Mutating a minibinder against a YfiR family protein

The site on this YfiR family protein, from Azonexaceae, posed a problem of mixed chemistry. Greasy side chains lay among amides and positive charges, on a surface built from helices, strands and loops. A partner had to cover the nonpolar parts while compensating any polar group that it cut off from water.

Target sequence: MAARWHSLSSRLFLLLLLALQPWGHAYPQANNESQLKAAYLVNFLKYVDWPEATPTATICLFGRDTLGGYLAPYETRSIAGRELRIRRVTGPDQMGDCQLLFIPESEEARYGAVLRWVERLSVLTVSDAEIFTRQGGAIALVRAEGRLQFDINVAAVSAAGLKPSSQLMRLARVVIGAAK

Starting binder, 75 residues: SEEEFEERLEEAMERYEDLVDENFDEDSDDEELQNLIDQGLIKLAYVQVPDEPDEEALEEFIKHVDKLYDYVKNN

Computed backbone of the complex, before any changes:
């Protein structure tokens, strides 16, 4: 009986350990924070449900790419029953293939346009800018209390036709847009 | 076997969790400890995120947990 609790606890604890972030400056790993951000993106593919089953899950990277190299170890692997693909994208014509779209903080001026490009698509939008969820984005990766965490806008997730798991919801720092 | 893989992973995660719980202090100046904890989370994700067991990724995680243990034991 105790062994089953330890197994379940260990899987939930993985998500909690992802919340235990250092102050992120490591030599010779020049970018621990970017590696942790990449780990968050692939985990979101496990903990959000898309309405259509597809053989691939595509993470699309918009603008200046700081994560592509850190996503490479996951590429072509099966994650939640789907093969991971990574694409760099620059315009609306490319968004239809995306399951997750990462829009970096450096592209804040374009959030409005990019969010309009995907508003009728089943695309999970993610940014590393704290304000993103308050501007209509679905998930913001945020540094709080010395840790990398995430906020979630449930209204934006639902508007995209997506369903977040209860595990993901329990781990969010801030949940906005929740229905009554 | 798949069962042996899961048992080894569970054991390594428990060791890692215990080491972090006993030694992590968010106010600490110990940059190397924080780097070792970060690298542990990153390596653990390589084991857990893919659907298929990856023995090489698991061995790298176990090896890292041993490295973290040695660091905290000696510092």
């Amino acid at each position: 009986m105790a062994a089953r609790w330890h197994s379940l606890s260990s899987r939930l604890f993985l998500l909690l350990l992802l919340a235990l972030q250092p102050w992120g400056h490591a030599y010779p790993q020049a970018n621990n924070e970017s590696q942790l951000k990449a780990a968050y993106l692939v985990n979101f593919l496990k903990y959000v449900d898309w309405p259509e089953a597809t053989p691939t899950a595509t993470i699309c990277l918009f603008g200046r790419d700081t994560l592509g190299g850190y996503l490479a170890p996951y590429e072509t692997r099966s994650i939640a029953g789907r093969e991971l693909r990574i694409r760099r994208v620059t315009g609306p014509d490319q968004m239809g293939d995306c399951q997750l779209l990462f829009i970096p903080e450096s592209e804040e001026a374009r959030y409005g346009a990019v969010l309009r490009w995907v508003e009728r698509l089943s695309v999970l939008t993610v940014s590393d800018a704290e304000i993103f969820t308050r501007q209509g984005g679905a998930i913001a990766l945020v540094r709080a209390e010395g840790r990398l965490q995430f906020d979630i806008n449930v209204a934006a997730v639902s508007a995209a036709g997506l369903k977040p798991s209860s595990q993901l919801m329990r781990l969010a720092r801030v949940v906005i847009g929740a229905a009554k | 076997s798949e069962e042996e893989f899961e048992e080894r992973l569970e054991e390594a995660m428990e060791r890692y969790e215990d080491l972090v719980d006993e030694n992590f202090d968010e106010d600490s100046d110990d940059e190397e400890l924080q780097n070792l904890i970060d690298q542990g989370l990153i390596k653990l994700a390589y084991v857990q995120v893919p659907d298929e067991p990856d023995e090489e990724a698991l061995e790298e995680f176990i090896k890292h947990v041993d490295k973290l243990y040695d660091y905290v034991k000696n510092n």

All structures here were predicted, and every verdict on binding came from calculations on those structures rather than from measurement.

In the starting model, the binder's second helix lay against target Asn32, Gln35, Leu36 and Tyr74, and the loop after it ran beside the target strand containing Arg77, Ser78 and Ile79. Each mutant of the binder was made from the current lead, initially the starting design, and compared with it.

Mutant 1. Alanine 45 to arginine, together with glutamate 52 to aspartate, was predicted to bind far more weakly. Binder Ala45 had only grazed target Ala39 and Tyr74, and Glu52 had grazed target Ser78. The mutant could not be placed reliably on the target. A long, charged arginine may have been hard to fit where a methyl group had sat, but the two mutations were not separated.

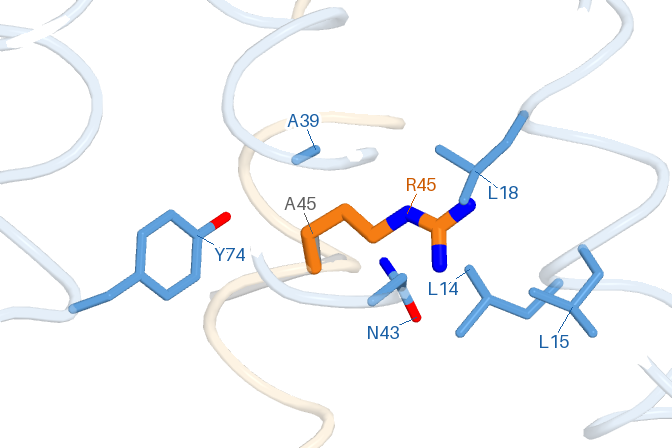
Alanine 45 to arginine, overlaid on the earlier pose near target Ala39, Asn43 and Tyr74, with the old side chain gray, the new one orange and target residues blue. These views use one predicted model apiece and draw its polar contacts as dashes; a bond that most other predictions lack is treated as absent in the text.

Mutant 2. Tyrosine 16 to arginine was strongly disfavored by the calculation. Tyr16, in the binder's first helix, had no consistent contact with the target, yet the mutant had no dependable binding pose. Interface contacts did not explain this, though the ring may have supported the binder's own fold.

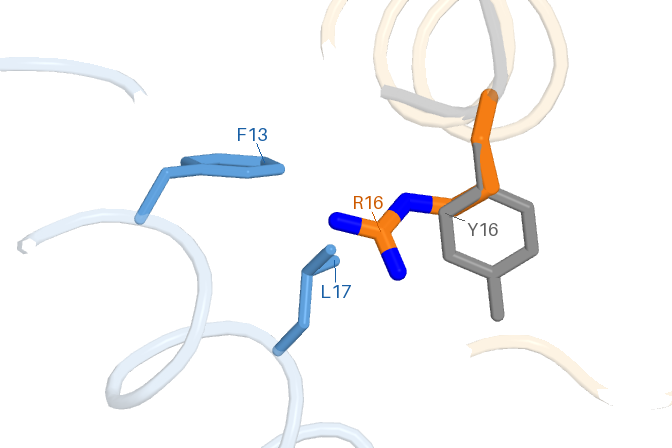
Tyrosine 16 to arginine, overlaid on the earlier pose near target Phe13 and Leu17.

Mutant 3. Glutamine 34 to valine was predicted to be tolerated, with about the same result as the current lead. Gln34, in the second helix, had hydrogen bonded to target Trp23 and rested against it. Valine kept no regular contact, and the binder shifted, suggesting that this interaction was dispensable. With nothing gained, glutamine stayed.

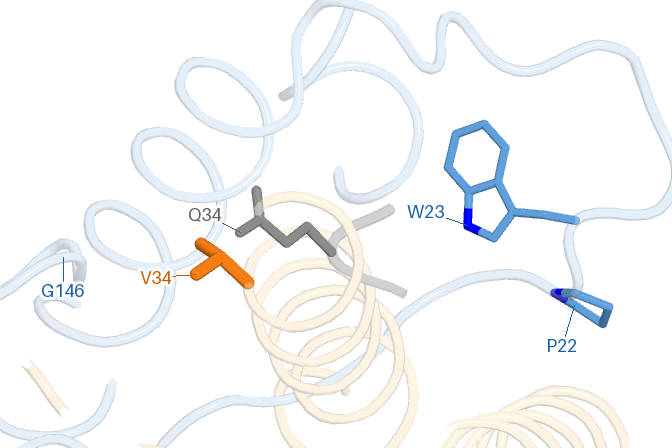
Glutamine 34 to valine, with target Pro22, Trp23 and Gly146.

Mutant 4. Aspartate 38 to glutamate scored above the starting design and became the current lead. From the second helix, Asp38 had hydrogen bonded to target Asn32 and lain against it. Glutamate preserved both interactions and also reached target Leu36. Its extra methylene probably let the carboxylate meet the amide more comfortably while supplying a little nonpolar surface.

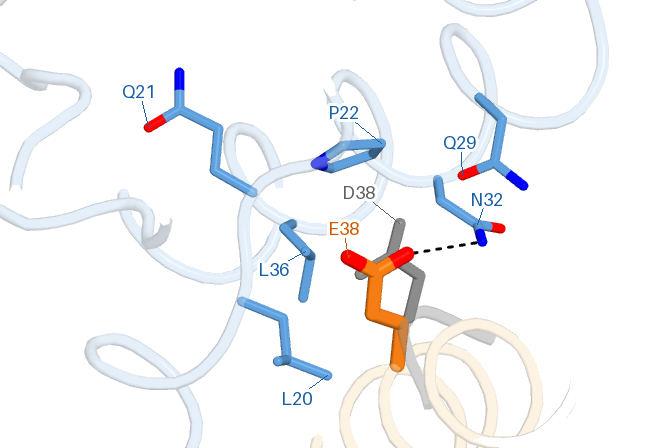
Aspartate 38 to glutamate, with target residues including Gln29, Asn32 and Leu36.

Mutant 5. With glutamate 52 to methionine, the binder was expected to be much weaker. This loop residue had merely brushed target Ser78, so the loss of a well-defined pose could not be traced to a broken contact. Glutamate may have helped the loop indirectly, through its shape or its interaction with water.

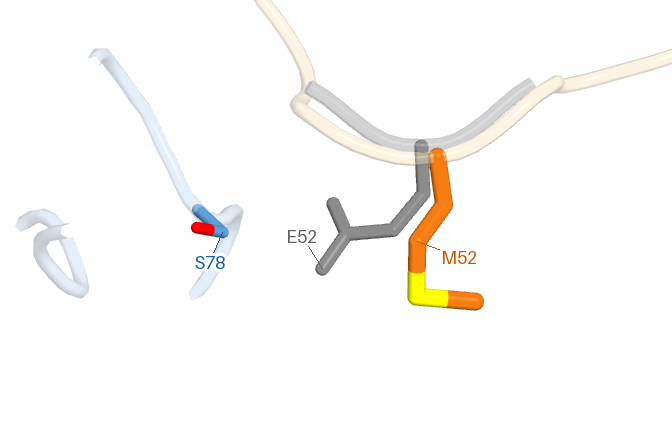
Glutamate 52 to methionine, overlaid on the earlier pose beside target Ser78.

Mutant 6. Leucine 44 to phenylalanine, paired with glutamate 52 to lysine, was predicted to be severely damaging. Leu44, in the second helix, had leaned on target Leu12, while Glu52 had little contact beyond a touch on target Ser78. No trustworthy complex emerged. Either the bulkier ring or the charge reversal could have been responsible, although methionine had already shown that position 52 was sensitive on its own.

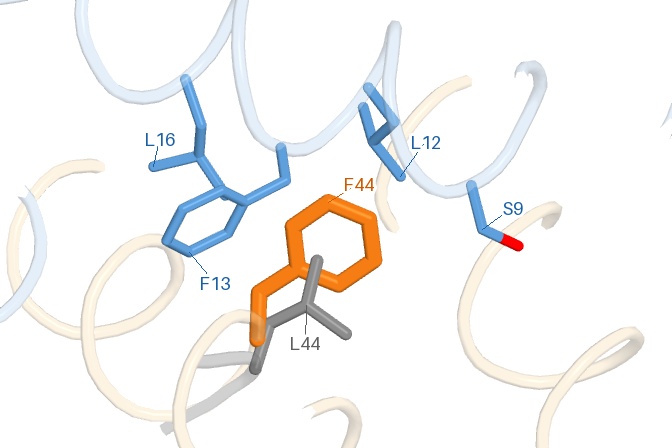
Leucine 44 to phenylalanine, overlaid on the earlier pose near target Leu12, Phe13 and Leu16.

Mutant 7. Glutamate 26 to alanine, combined with glutamine 48 to serine, was predicted to bind more tightly, and both mutations passed into the current lead. In the loop between the binder's helices, Glu26 had made no lasting contact, whereas alanine lightly touched target Gln21, Pro22 and Trp23. In the second helix, Ser48 kept the hydrogen bond that Gln48 had made to target Lys46, as might be expected of a bond made by the backbone.

Elsewhere, binder Phe24 gained contact with target Gln21, binder Tyr46 hydrogen bonded to target Gln35, and binder Val49 met target Lys46. Smaller side chains may have let the surfaces settle together, but neither mutation could be credited individually.

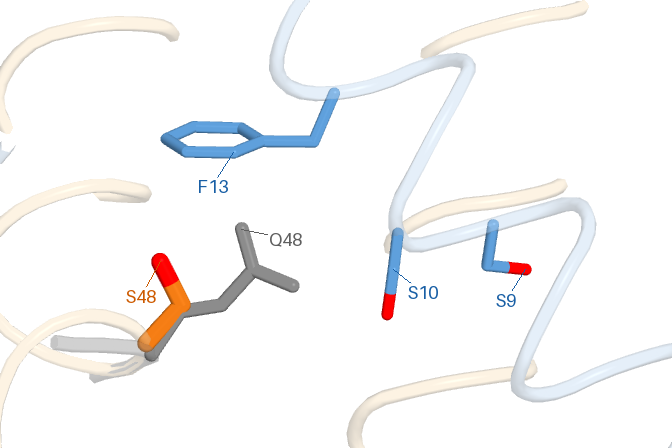
Glutamine 48 to serine, with target Ser9, Ser10 and Phe13.

Mutant 8. Leucine 44 to isoleucine, with aspartate 54 to arginine, scored far below the current lead. Binder Leu44 now lay against target Phe13, and Asp54, in the loop after the second helix, formed a salt bridge with target Arg77. The mutant's placement was uncertain. Putting a positive charge opposite Arg77 was a plausible cause, although isoleucine, which branches close to the backbone and suits helices less well than leucine, could have contributed.

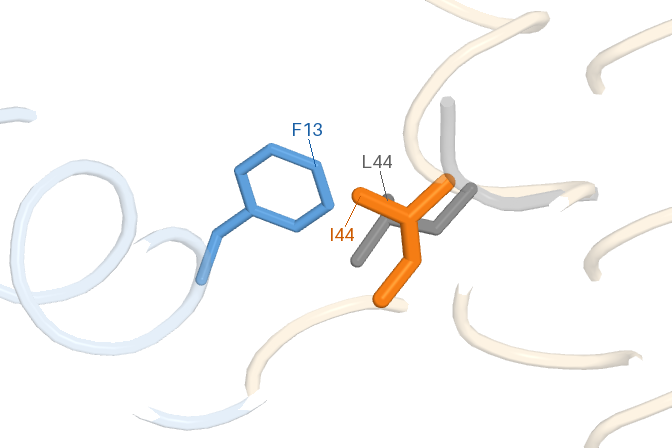
Leucine 44 to isoleucine, overlaid on the earlier pose beside target Phe13.

Mutant 9. The calculation heavily disfavored aspartate 54 to tryptophan. A large neutral ring replaced the carboxylate that had paired with target Arg77, and no convincing pose remained. Tryptophan can stack against arginine, but that apparently offered no substitute here. Both replacements tried at this position were consistent with a need for a small acidic side chain.

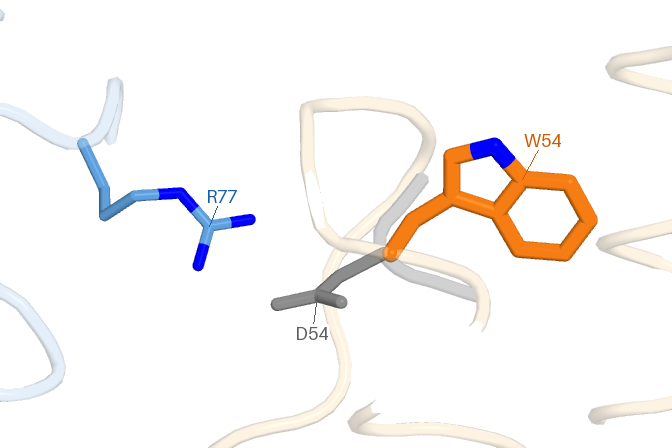
Aspartate 54 to tryptophan, overlaid on the earlier pose beside target Arg77.

Mutant 10. Phenylalanine 24 to tyrosine, along with glutamate 38 to glycine, was expected to give a weaker binder. In the binder's connecting loop, Phe24 had rested on target Leu20 and Gln21. Tyrosine kept Gln21, exchanged Leu20 for Leu18, and hydrogen bonded to the Leu18 backbone. Glycine gave up Glu38's hydrogen bond to target Asn32 and its contacts with target Tyr27 and Leu36, and the bond from binder Tyr46 to target Gln35 also disappeared. Those losses probably outweighed the new bond, though tyrosine was never tested alone.

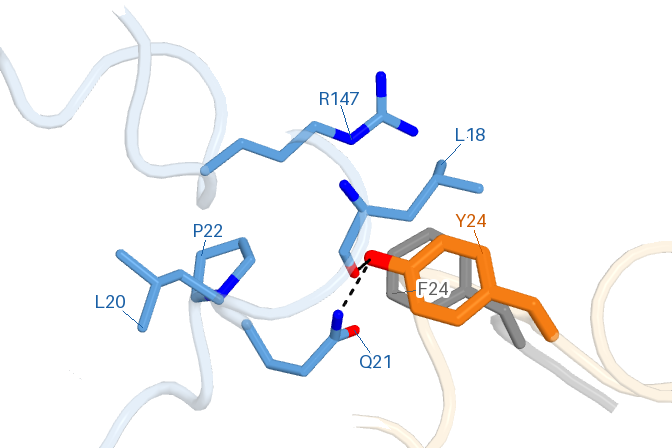
Phenylalanine 24 to tyrosine, with target residues including Leu18, Leu20 and Gln21.

Mutant 11. Aspartate 51 to proline was predicted to bind much more weakly. Asp51 had fastened the binder's loop to the target strand, pairing backbone to backbone with Ser78. It also made a further hydrogen bond to Ser78, bonded to the backbone of target Ala80 and Gly81, and fitted against target Ser78, Ile79 and Ala80. Proline has neither a carboxylate nor a backbone NH, and it restricts the chain's shape, which probably explained why the mutant found no clear pose.

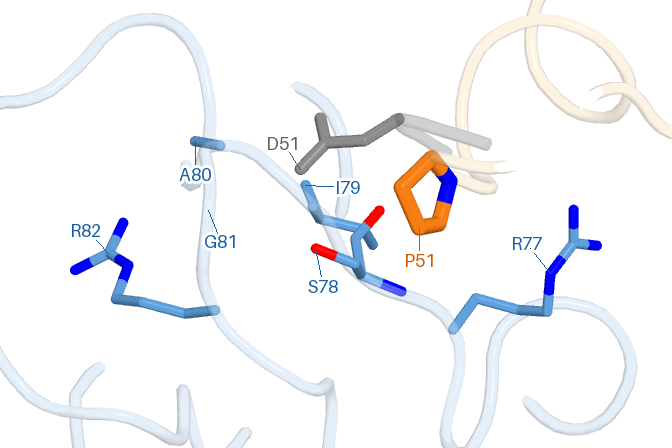
Aspartate 51 to proline, overlaid on the earlier pose along target Arg77 to Arg82.

Mutant 12. Glutamate 17 to phenylalanine, made with aspartate 51 to asparagine, fell far below the current lead in the calculation. Glu17, in the first helix, had lain against target Leu12 and Leu16, and Asp51 had held the network around target Ser78. The complex could no longer be modelled with confidence. Asparagine is close to aspartate in shape but turns an acceptor oxygen into a donor group, which could suit the backbone NH groups of target Ala80 and Gly81 poorly. The accompanying phenylalanine left that explanation unproven.

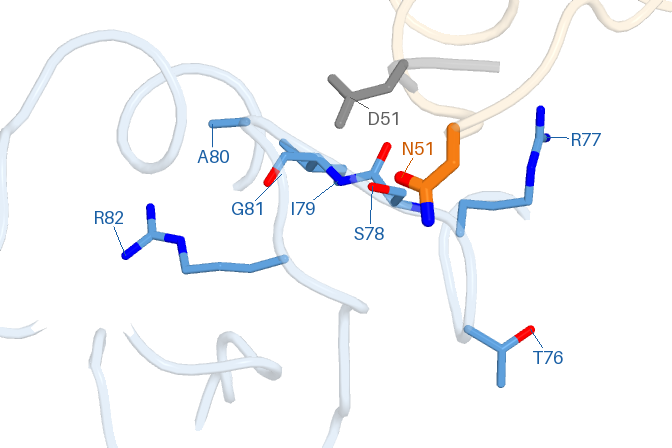
Aspartate 51 to asparagine, overlaid on the earlier pose along target Thr76 to Arg82.

Mutant 13. Aspartate 29 to valine was predicted to be highly damaging. Asp29, in the loop between the helices, had touched target His25, and valine did not. Binder Met13 and Glu17 picked up target Arg11, the latter through a salt bridge, and binder Leu44 met target Leu15. However, binder Tyr46 lost its bond to target Gln35, and binder Val49 lost contact with target Lys46 and Tyr74. Such distant changes suggested that the loop helped to position the helices, and that the added contacts were poor compensation.

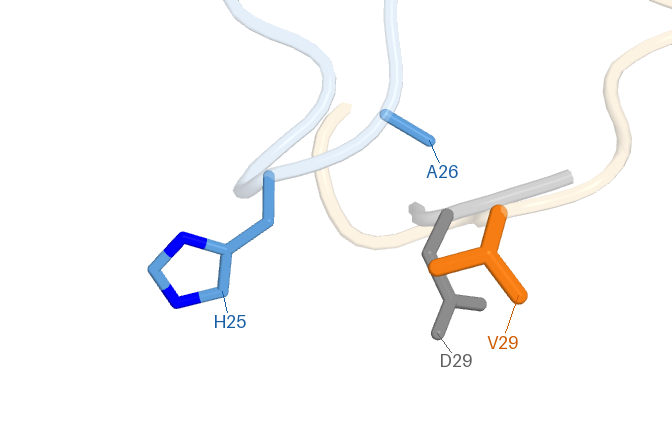
Aspartate 29 to valine, with target His25 and Ala26.

Mutant 14. A far weaker binder was expected from isoleucine 42 to glutamine. Midway along the second helix, Ile42 had nestled against target Asn32, Gln35 and Leu36. Glutamine hydrogen bonded to Gln35 but left the other two, and the pose moved. Binder Gln39 lost its bond to target Asn32, Tyr46 its bond to target Gln35, and Val49 its contact with target Lys46. Despite the amides around it, this position appeared to need nonpolar bulk.

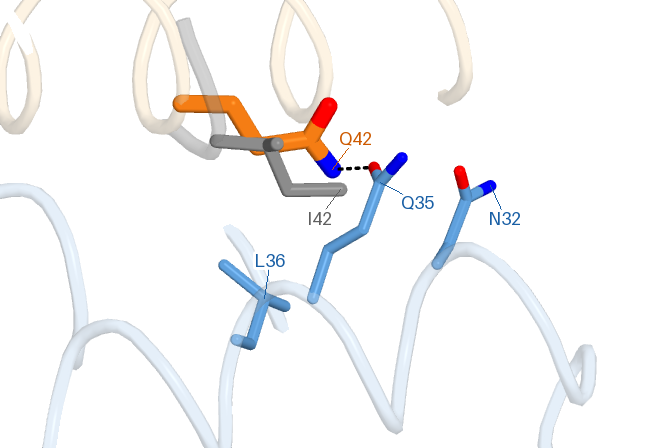
Isoleucine 42 to glutamine, with target Asn32, Gln35 and Leu36.

Mutant 15. Proline 50 to phenylalanine was predicted to be advantageous and was adopted into the current lead. Just beyond the second helix, Pro50 had contacted only target Arg77, whereas the phenyl ring also reached target Tyr74 and Ile79. As the pose adjusted, binder Tyr46 traded its bond to target Gln35 for bonds to target Arg77 and the Pro73 backbone, and binder Val49 moved from target Ile79 to Asn43. The gain probably came from covering more of the hydrophobic patch between the target's helix and strand.

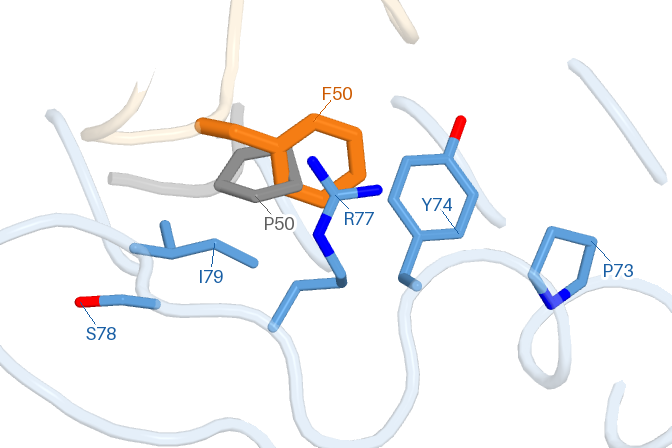
Proline 50 to phenylalanine, with target residues including Tyr74, Arg77 and Ile79.

Mutant 16. Asparagine 35 to glycine, together with tyrosine 46 to phenylalanine, was strongly disfavored by the calculation. In the second helix, Asn35 had hydrogen bonded to target Asn32, and Tyr46 had bonded to target Pro73 and Arg77 while lying on target Pro73 and Tyr74. No reliable pose was found. Both mutations removed polar groups, and glycine also tends to loosen a helix, so the missing hydroxyl could not take sole blame.

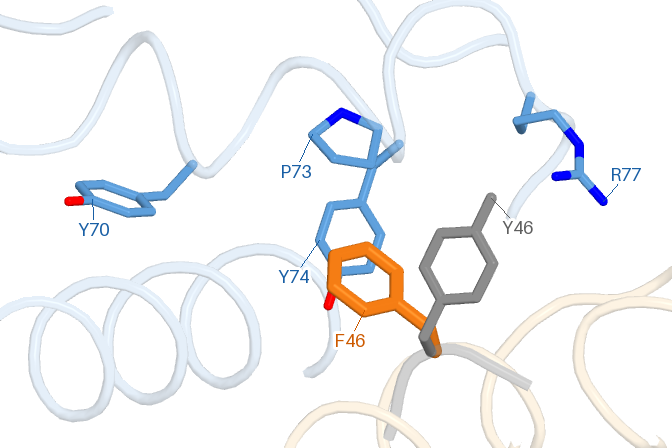
Tyrosine 46 to phenylalanine, overlaid on the earlier pose near target Pro73, Tyr74 and Arg77.

Mutant 17. Glutamate 38 to aspartate, restoring the original residue, scored below the current lead. Both acids hydrogen bonded to target Asn32 and lay against it, and aspartate even added target Leu20 as the pose shifted. The contacts alone did not explain the decline. Glutamate no longer touched target Leu36 in this lead, so its advantage in both comparisons more likely reflected its reach or its greater preference for helices.

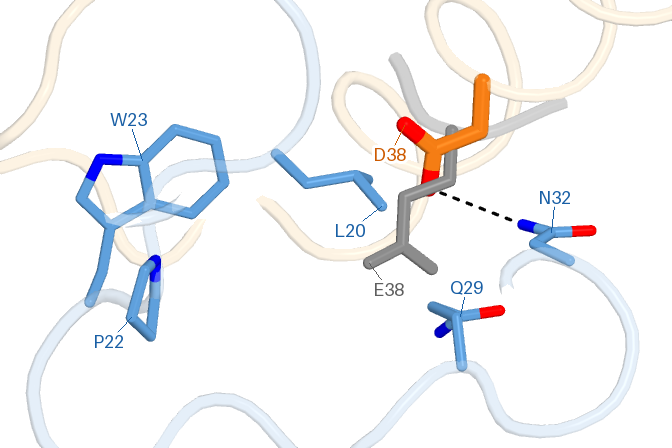
Glutamate 38 to aspartate, with target residues including Leu20, Gln29 and Asn32.

Mutant 18. Tyrosine 46 to glutamate was predicted to bind more weakly. Glutamate kept contact with target Tyr74 but lost tyrosine's packing against target Pro73 and its hydrogen bonds to Pro73 and Arg77, and it formed no salt bridge with that arginine. The binder shifted, bringing its Glu17 to target Leu15 and bonding its Gln39 to target Gln35. These gains apparently could not replace a ring tipped with a hydrogen bond donor.

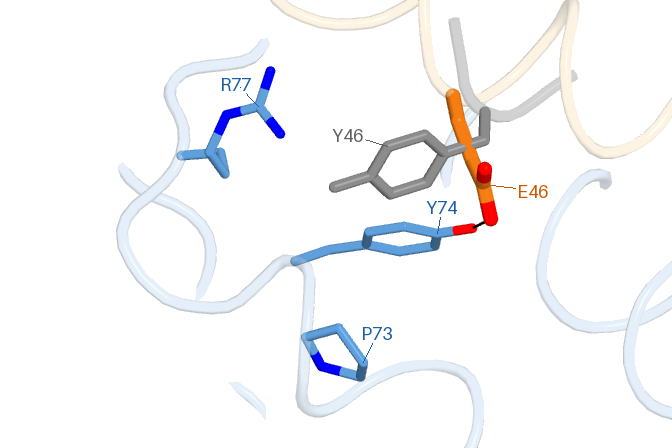
Tyrosine 46 to glutamate, with target Pro73, Tyr74 and Arg77.

The best design overall was mutant 15, which had accumulated glutamate 26 to alanine, aspartate 38 to glutamate, glutamine 48 to serine and proline 50 to phenylalanine. It was predicted to bind far more tightly than the starting design, with a confidently modelled interface.

Final binder: SEEEFEERLEEAMERYEDLVDENFDADSDDEELQNLIEQGLIKLAYVSVFDEPDEEALEEFIKHVDKLYDYVKNN

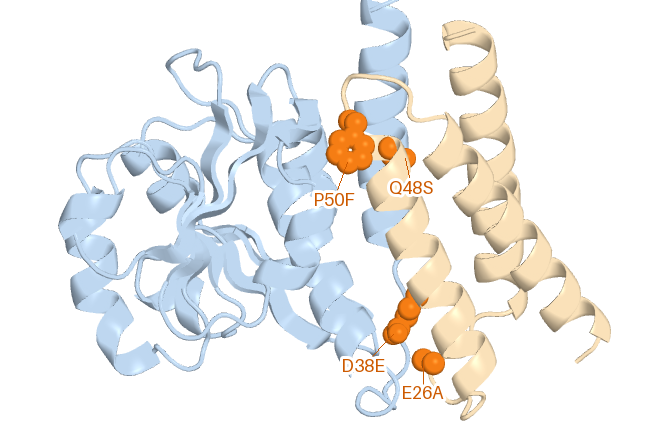
The whole final complex, with the target pale blue, the binder pale orange and the side chains that differ from the start as orange spheres.

The predictions favored an interface carried by the binder's second helix and the loop after it. Near target Asn32 and Leu36, they preferred glutamate at binder position 38 and nonpolar isoleucine at 42, with Asn35 and Gln39 also bonding to Asn32. Around target Tyr74, they favored aromatic rings, tyrosine at 46 and phenylalanine at 50, with Val49 alongside. At the target strand, they favored aspartate at 51 for hydrogen bonding and at 54 for pairing with Arg77. Alanine at 26 and serine at 48 were supported only as a pair, and position 34 tolerated valine.

The calculations argued against a polar residue at 42, a shorter or absent side chain at 38, an acid at 46, proline at 51 and loss of the acid at 54. They also favored leaving binder Tyr16, Asp29 and Glu52 in place, since residues with little or no target contact were still costly to replace.